Mutating an antibody Fv against a LytTR family regulator

The starting design was an antibody Fv that sat against loops and strands of a LytTR family transcriptional regulator from Lacihabitans, possibly a single domain of that protein. Every structure and outcome here came from computational prediction, and none was measured at the bench.

Target: MALKNLHIIRNIELDPEDILMFESDVNYSLIWLQNGRKLTVAKTLKQISEIVKDAPFVRVNRQVMLNAFHVKCLGDNTNKQTVELNNGVKITFSRRRAADAQNYIQKYLIN

Starting design: VH: QVQLQESGPGLVKPSETLSLTCSISGVSMDNRSWSWIRQSPGKGLEWIGYIVQEDIKLYNPSLKSRLTISVDTSKNQFSLKITSVTAADTAVYYCASQRVSPDTGIEYWGQGTPVTVSS VL: EIVLTQSPATLSVSPGGRASLSCRASQSVNNYLSWYQQKPGQAPRLVIYGASNRATDISPRFSGSRSGTDFNLTISRMQSGDFAVYFCQQDDRTPLTFGQGTKLEIK

Numbering is sequential along each chain. Antibody residues are marked VH or VL, and unmarked residues belong to the target.

CDR-H2 supplied much of the interface. VH Tyr50 and VH Val52 lay against Ile12, VH Gln53 and VH Ile56 met Leu33, VH Glu54 formed a salt bridge with Arg37, and VH Asp55 hydrogen-bonded to Asn35. From CDR-H3, VH Val100 rested among Ile9, Ile12 and Leu39, while VH Asp103 paired with Arg10, which VL Tyr32 also contacted. Each mutant was built on, and compared with, the leading design at that point, called the parent.

1. VH Tyr50Glu underperformed in silico. The tyrosine had covered Ile12 and hydrogen-bonded to the Glu13 backbone, and the mutant could not be placed reliably. Glutamate probably offered too little nonpolar surface while bringing a negative charge toward Glu13.

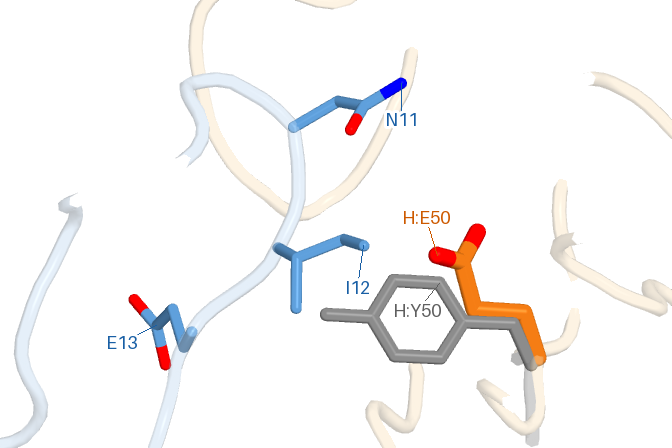
VH Tyr50Glu is overlaid on the parent's pose near Asn11, Ile12 and Glu13, with the old side chain gray, the new one orange and target residues blue. Here and below, any dashes link polar atoms that lie close in one sampled model; the description keeps to bonds found in a majority of the models.

2. With VH Ser101Arg, predicted affinity fell steeply. The serine had hydrogen-bonded to the Thr40 backbone, whereas no dependable binding mode emerged with arginine. A long, charged side chain may not fit so close to the target's main chain.

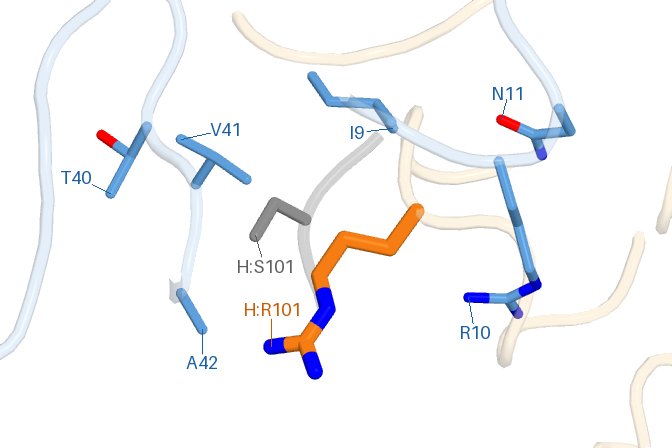
VH Ser101Arg is overlaid on the parent's pose among Ile9, Arg10, Asn11, Thr40, Val41 and Ala42.

3. VH Gln53Asp was predicted to diminish binding greatly. Glutamine had lain across Leu33, Arg37 and Leu39, hydrogen-bonding to the Lys38 backbone and, through its own main chain, to Asn35. The mutant's placement was uncertain. Despite the basic neighbours, aspartate was probably too short and too polar for a site lined with leucines.

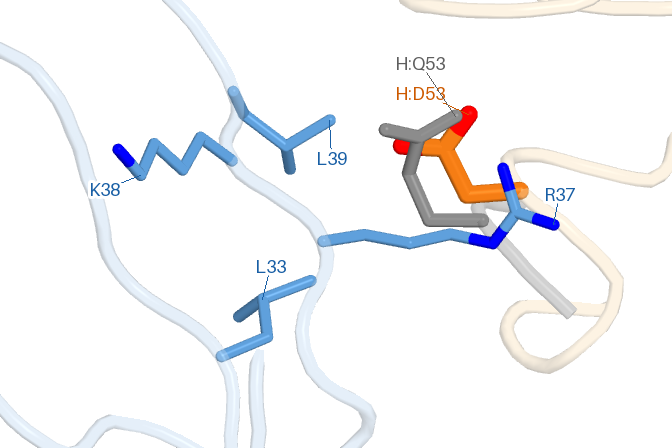
VH Gln53Asp is shown with Leu33, Arg37, Lys38 and Leu39.

4. VH Tyr50Arg underperformed badly in silico, with no trustworthy complex to inspect. Both charges had now fared poorly here, suggesting that the ring against Ile12 and the bond to the Glu13 backbone mattered more than any charge pairing with Glu13.

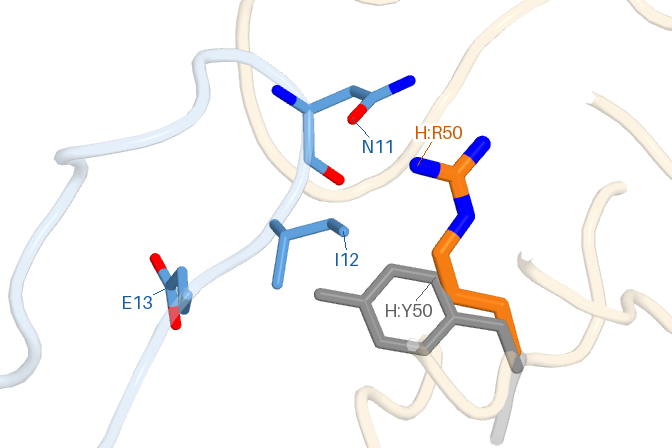
VH Tyr50Arg is overlaid on the parent's pose beside Asn11, Ile12 and Glu13.

5. For VH Asp30Gln + VL Asp91Asn + VL Thr94Tyr, predicted affinity dropped sharply, and the docking became unreliable. The original residues had only grazed the target: VH Asp30 at Arg37 and Lys38, VL Asp91 at Arg10 and Asn11, and VL Thr94 at Asn11 and Glu13. Such light contacts did not explain the loss, although removing acids near basic residues may have contributed.

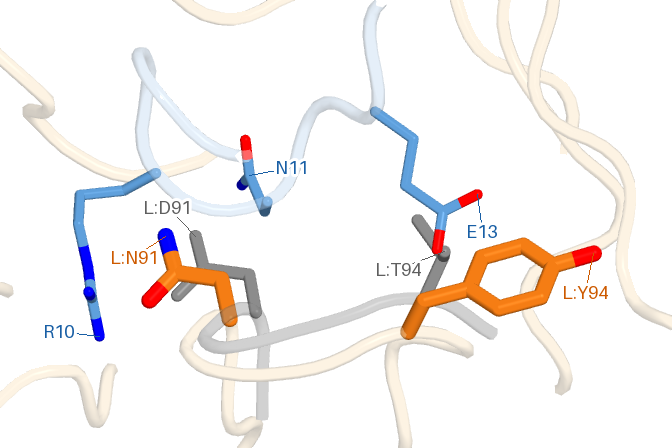
VL Asp91Asn and VL Thr94Tyr are shown with Arg10, Asn11 and Glu13.

6. VL Asp91Lys + VL Thr94His was predicted to weaken binding severely. Marginal contacts with Arg10, Asn11 and Glu13 gave way to an unresolved arrangement. Lysine may have been repelled by Arg10, or a ring may have crowded VL position 94, but the effects could not be separated.

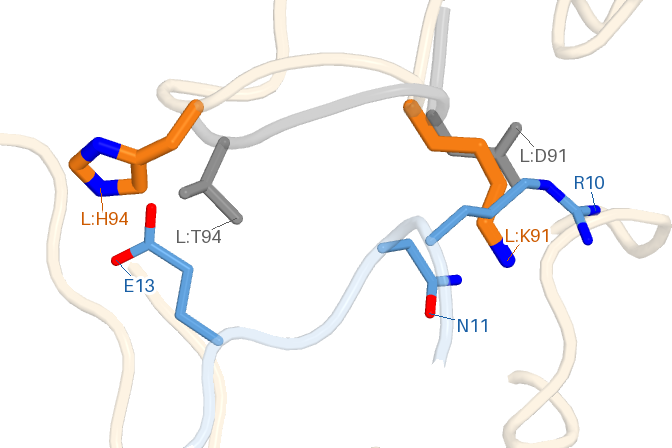
VL Thr94His and VL Asp91Lys are overlaid on the parent's pose near Arg10, Asn11 and Glu13.

7. VH Asp55Tyr + VH Ser101Asn + VL Asp91Ile left predicted affinity essentially unchanged, and the parent was retained. The tyrosine traded the hydrogen bond to Asn35 for bonds to Asp18 and Gln34, the asparagine preserved the link to the Thr40 backbone, and the isoleucine settled against Asn11. Elsewhere, VH Asp30 gained a salt bridge to Arg37 while VH Asp103 lost its bridge to Arg10. Gains and losses may have cancelled.

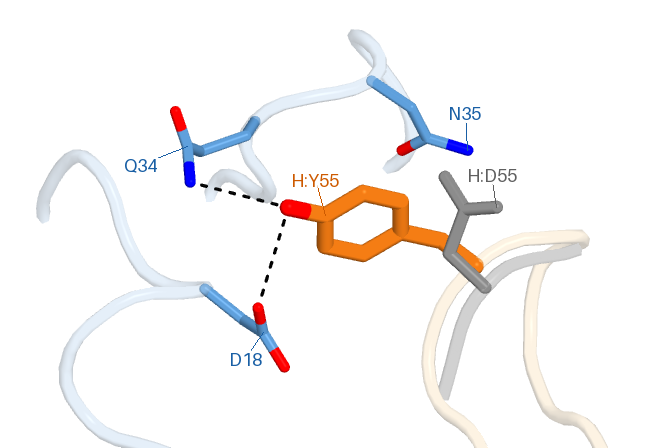
VH Asp55Tyr is shown with Asp18, Gln34 and Asn35.

8. VH Asp55Ile outperformed the parent in silico and replaced it. Isoleucine gave up the hydrogen bond to Asn35 but stayed against that residue and also reached Asp18. Exchanging an acid for a compact nonpolar group plausibly relieved repulsion from Asp18. Farther away, VH Tyr50 gained a hydrogen bond to the Asn11 backbone, and the VL Asp91 main chain bonded to Arg10 and Asn11.

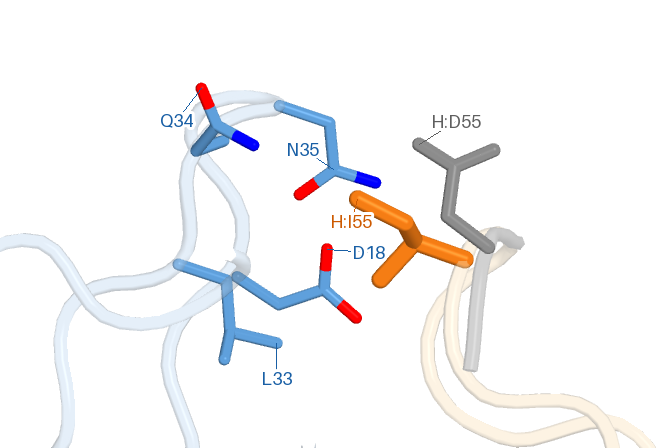
VH Asp55Ile is shown with Asp18, Leu33, Gln34 and Asn35.

9. Predicted affinity fell with VL Asp91Asn. In the new parent the aspartate had formed a salt bridge to Arg10 alongside its main-chain hydrogen bonds, whereas asparagine only brushed Arg10 and Asn11. VH Asp103 also lost hold of Arg10, so in this background the charge seemed to help keep that arginine in place.

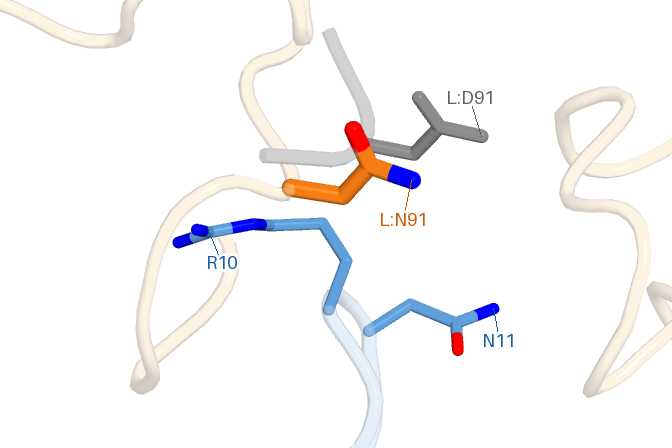
VL Asp91Asn is shown with Arg10 and Asn11.

10. VL Asp91Ser + VL Arg93Ser underperformed in silico. The first serine scarcely reached Arg10 and Asn11, and the second lost the arginine's faint contact with Asn11. VL Asp92 picked up a salt bridge to Arg10, but this apparently did not compensate for those lost from VL Asp91 and VH Asp103.

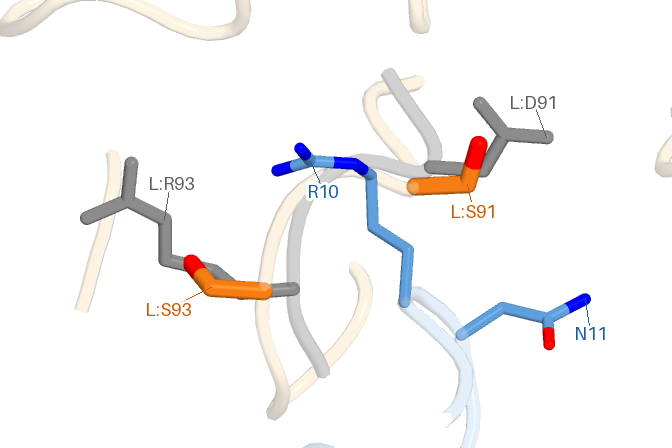
VL Asp91Ser and VL Arg93Ser are shown with Arg10 and Asn11.

11. VH Ile55His was predicted to diminish binding drastically. The isoleucine's fit against Asp18 and Asn35 was replaced by no credible arrangement. Size alone was an unlikely cause, since tyrosine had been tolerated in mutant 7, albeit with other mutations. The contacts left this result unexplained.

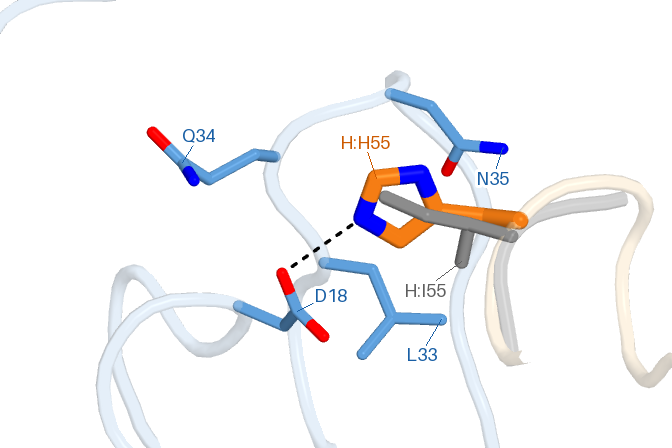
VH Ile55His is shown with Asp18, Leu33, Gln34 and Asn35.

12. With VH Ile55Glu + VL Asp91Ser, predicted affinity fell a long way, and the Fv found no convincing position. The pair returned an acid to the vicinity of Asp18 and removed one that had paired with Arg10. Either change could have been costly.

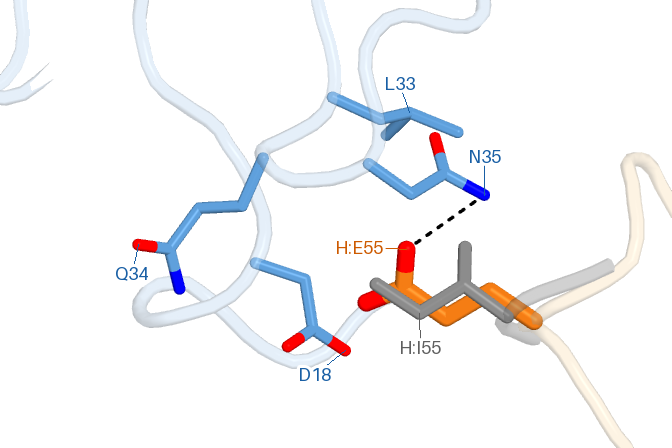
VH Ile55Glu is shown with Asp18, Leu33, Gln34 and Asn35.

13. VH Gln53Trp + VH Pro102Asp + VL Asp91Asn was predicted to boost binding and became the parent. Tryptophan kept the contact with Arg37 and the bond to the Lys38 backbone, but let go of Leu33, Asn35 and Leu39. Where proline had made no lasting contact, aspartate hydrogen-bonded to the Arg10 backbone and formed a salt bridge with Lys43. VH Asn31 also engaged Thr40, and VH Val52 met Leu39. VL Asn91 again sat loosely by Arg10 and Asn11. Because that mutation had been unfavorable alone, the gain probably came from one or both VH mutations.

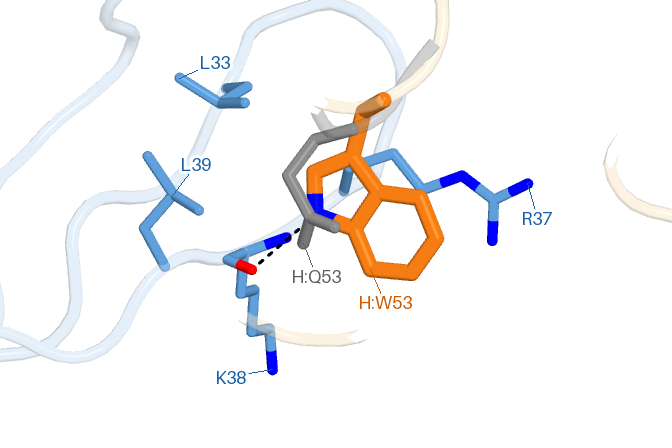
VH Gln53Trp is shown with Leu33, Arg37, Lys38 and Leu39.

14. Predicted affinity rose with VH Leu58Ala + VL Asp92Tyr, and both mutations were carried forward. Alanine largely withdrew from the leucine's contact with Glu13. Tyrosine replaced a salt bridge to Arg10 with close packing, as suits an aromatic ring beside an arginine. VH Trp53 reached Leu39, and VH Tyr50 and VL Asn91 hydrogen-bonded to Asn11, while CDR-H3 lost main-chain bonds to Asn11 and its contact with Ile12. Neither mutation could be credited separately.

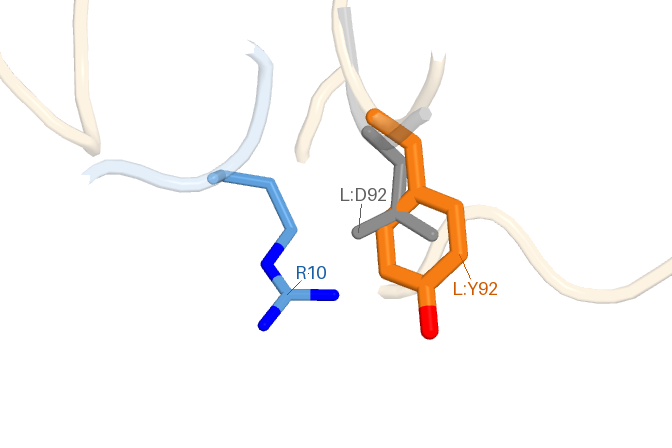
VL Asp92Tyr is shown with Arg10.

15. VH Asn31Tyr + VH Glu54Tyr + VL Asn91Ser greatly underperformed in silico, leaving the binding mode undefined. In the parent, VH Asn31 had bonded to the Thr40 backbone, VH Glu54 to Asn35 and Arg37, and VL Asn91 to Asn11. Disturbing these polar anchors together was probably too much.

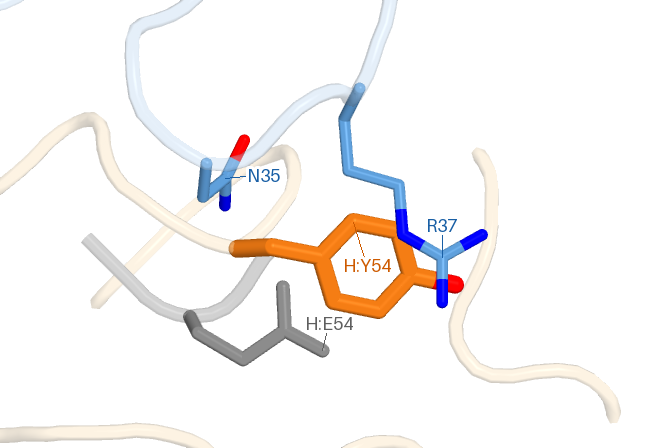
VH Glu54Tyr is shown with Asn35 and Arg37.

16. VH Val52Met + VH Trp53Leu + VH Glu54Asn was predicted to reduce binding heavily and gave no reliable structure. The valine had touched Leu39, the tryptophan had spanned Arg37 and Leu39 while bonding to the Lys38 backbone, and the glutamate had held Asn35 and Arg37. Loss of the Arg37 salt bridge was a suspect shared with mutant 15, though it was never tested alone.

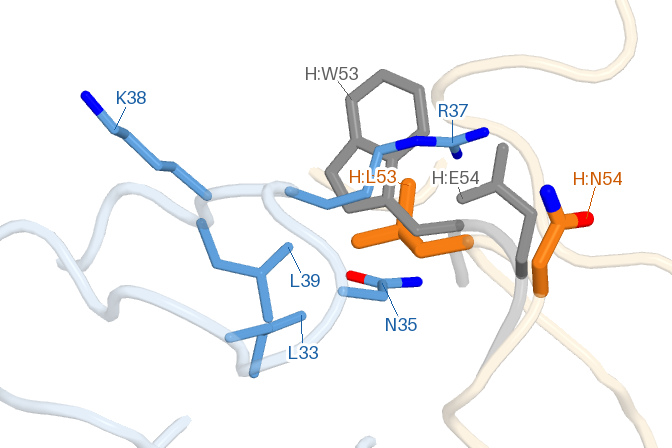
VH Trp53Leu and VH Glu54Asn are shown with Leu33, Asn35, Arg37, Lys38 and Leu39.

The best design overall was mutant 14, carrying VH Gln53Trp + VH Asp55Ile + VH Leu58Ala + VH Pro102Asp + VL Asp91Asn + VL Asp92Tyr. It far outperformed the starting design in silico, and its interface was predicted with confidence.

Final design: VH: QVQLQESGPGLVKPSETLSLTCSISGVSMDNRSWSWIRQSPGKGLEWIGYIVWEIIKAYNPSLKSRLTISVDTSKNQFSLKITSVTAADTAVYYCASQRVSDDTGIEYWGQGTPVTVSS VL: EIVLTQSPATLSVSPGGRASLSCRASQSVNNYLSWYQQKPGQAPRLVIYGASNRATDISPRFSGSRSGTDFNLTISRMQSGDFAVYFCQQNYRTPLTFGQGTKLEIK

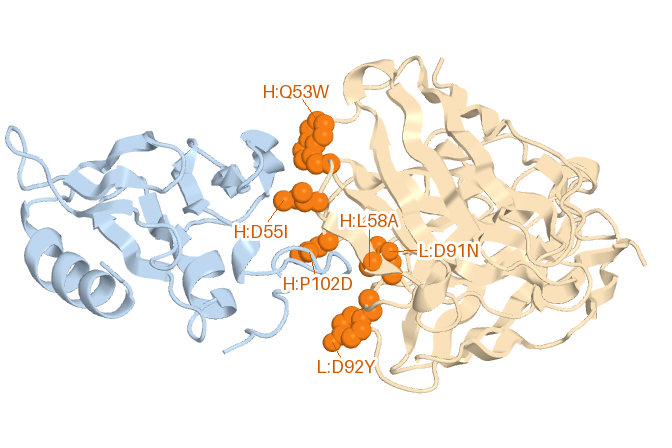
The whole final complex is shown with the target pale blue, the binder pale orange and side chains that differ from the start as orange spheres.

The predictions favored an interface built around CDR-H2: tyrosine at VH 50 over Ile12, tryptophan at VH 53 across Arg37 and Leu39, an acid at VH 54 facing Arg37, and isoleucines at VH 55 beside Asp18 and at VH 56 against Leu14 and Leu33. The best model also placed tyrosines at VL 32 and VL 92 against Arg10, an aspartate at VH 102 by Lys43, and asparagines at VH 31 and VL 91 bonding to Thr40 and Asn11. Of the retained mutations, only VH Asp55Ile was shown to help on its own.

The predictions disfavored either charge at VH 50, aspartate at VH 53, histidine and probably acids at VH 55, and arginine at VH 101. Rings at VL 94 and replacements of VH Glu54 fared poorly too, though only in combinations. Removing the acid at VL 91 was costly alone, and appeared in an improved design only alongside new contacts from VH.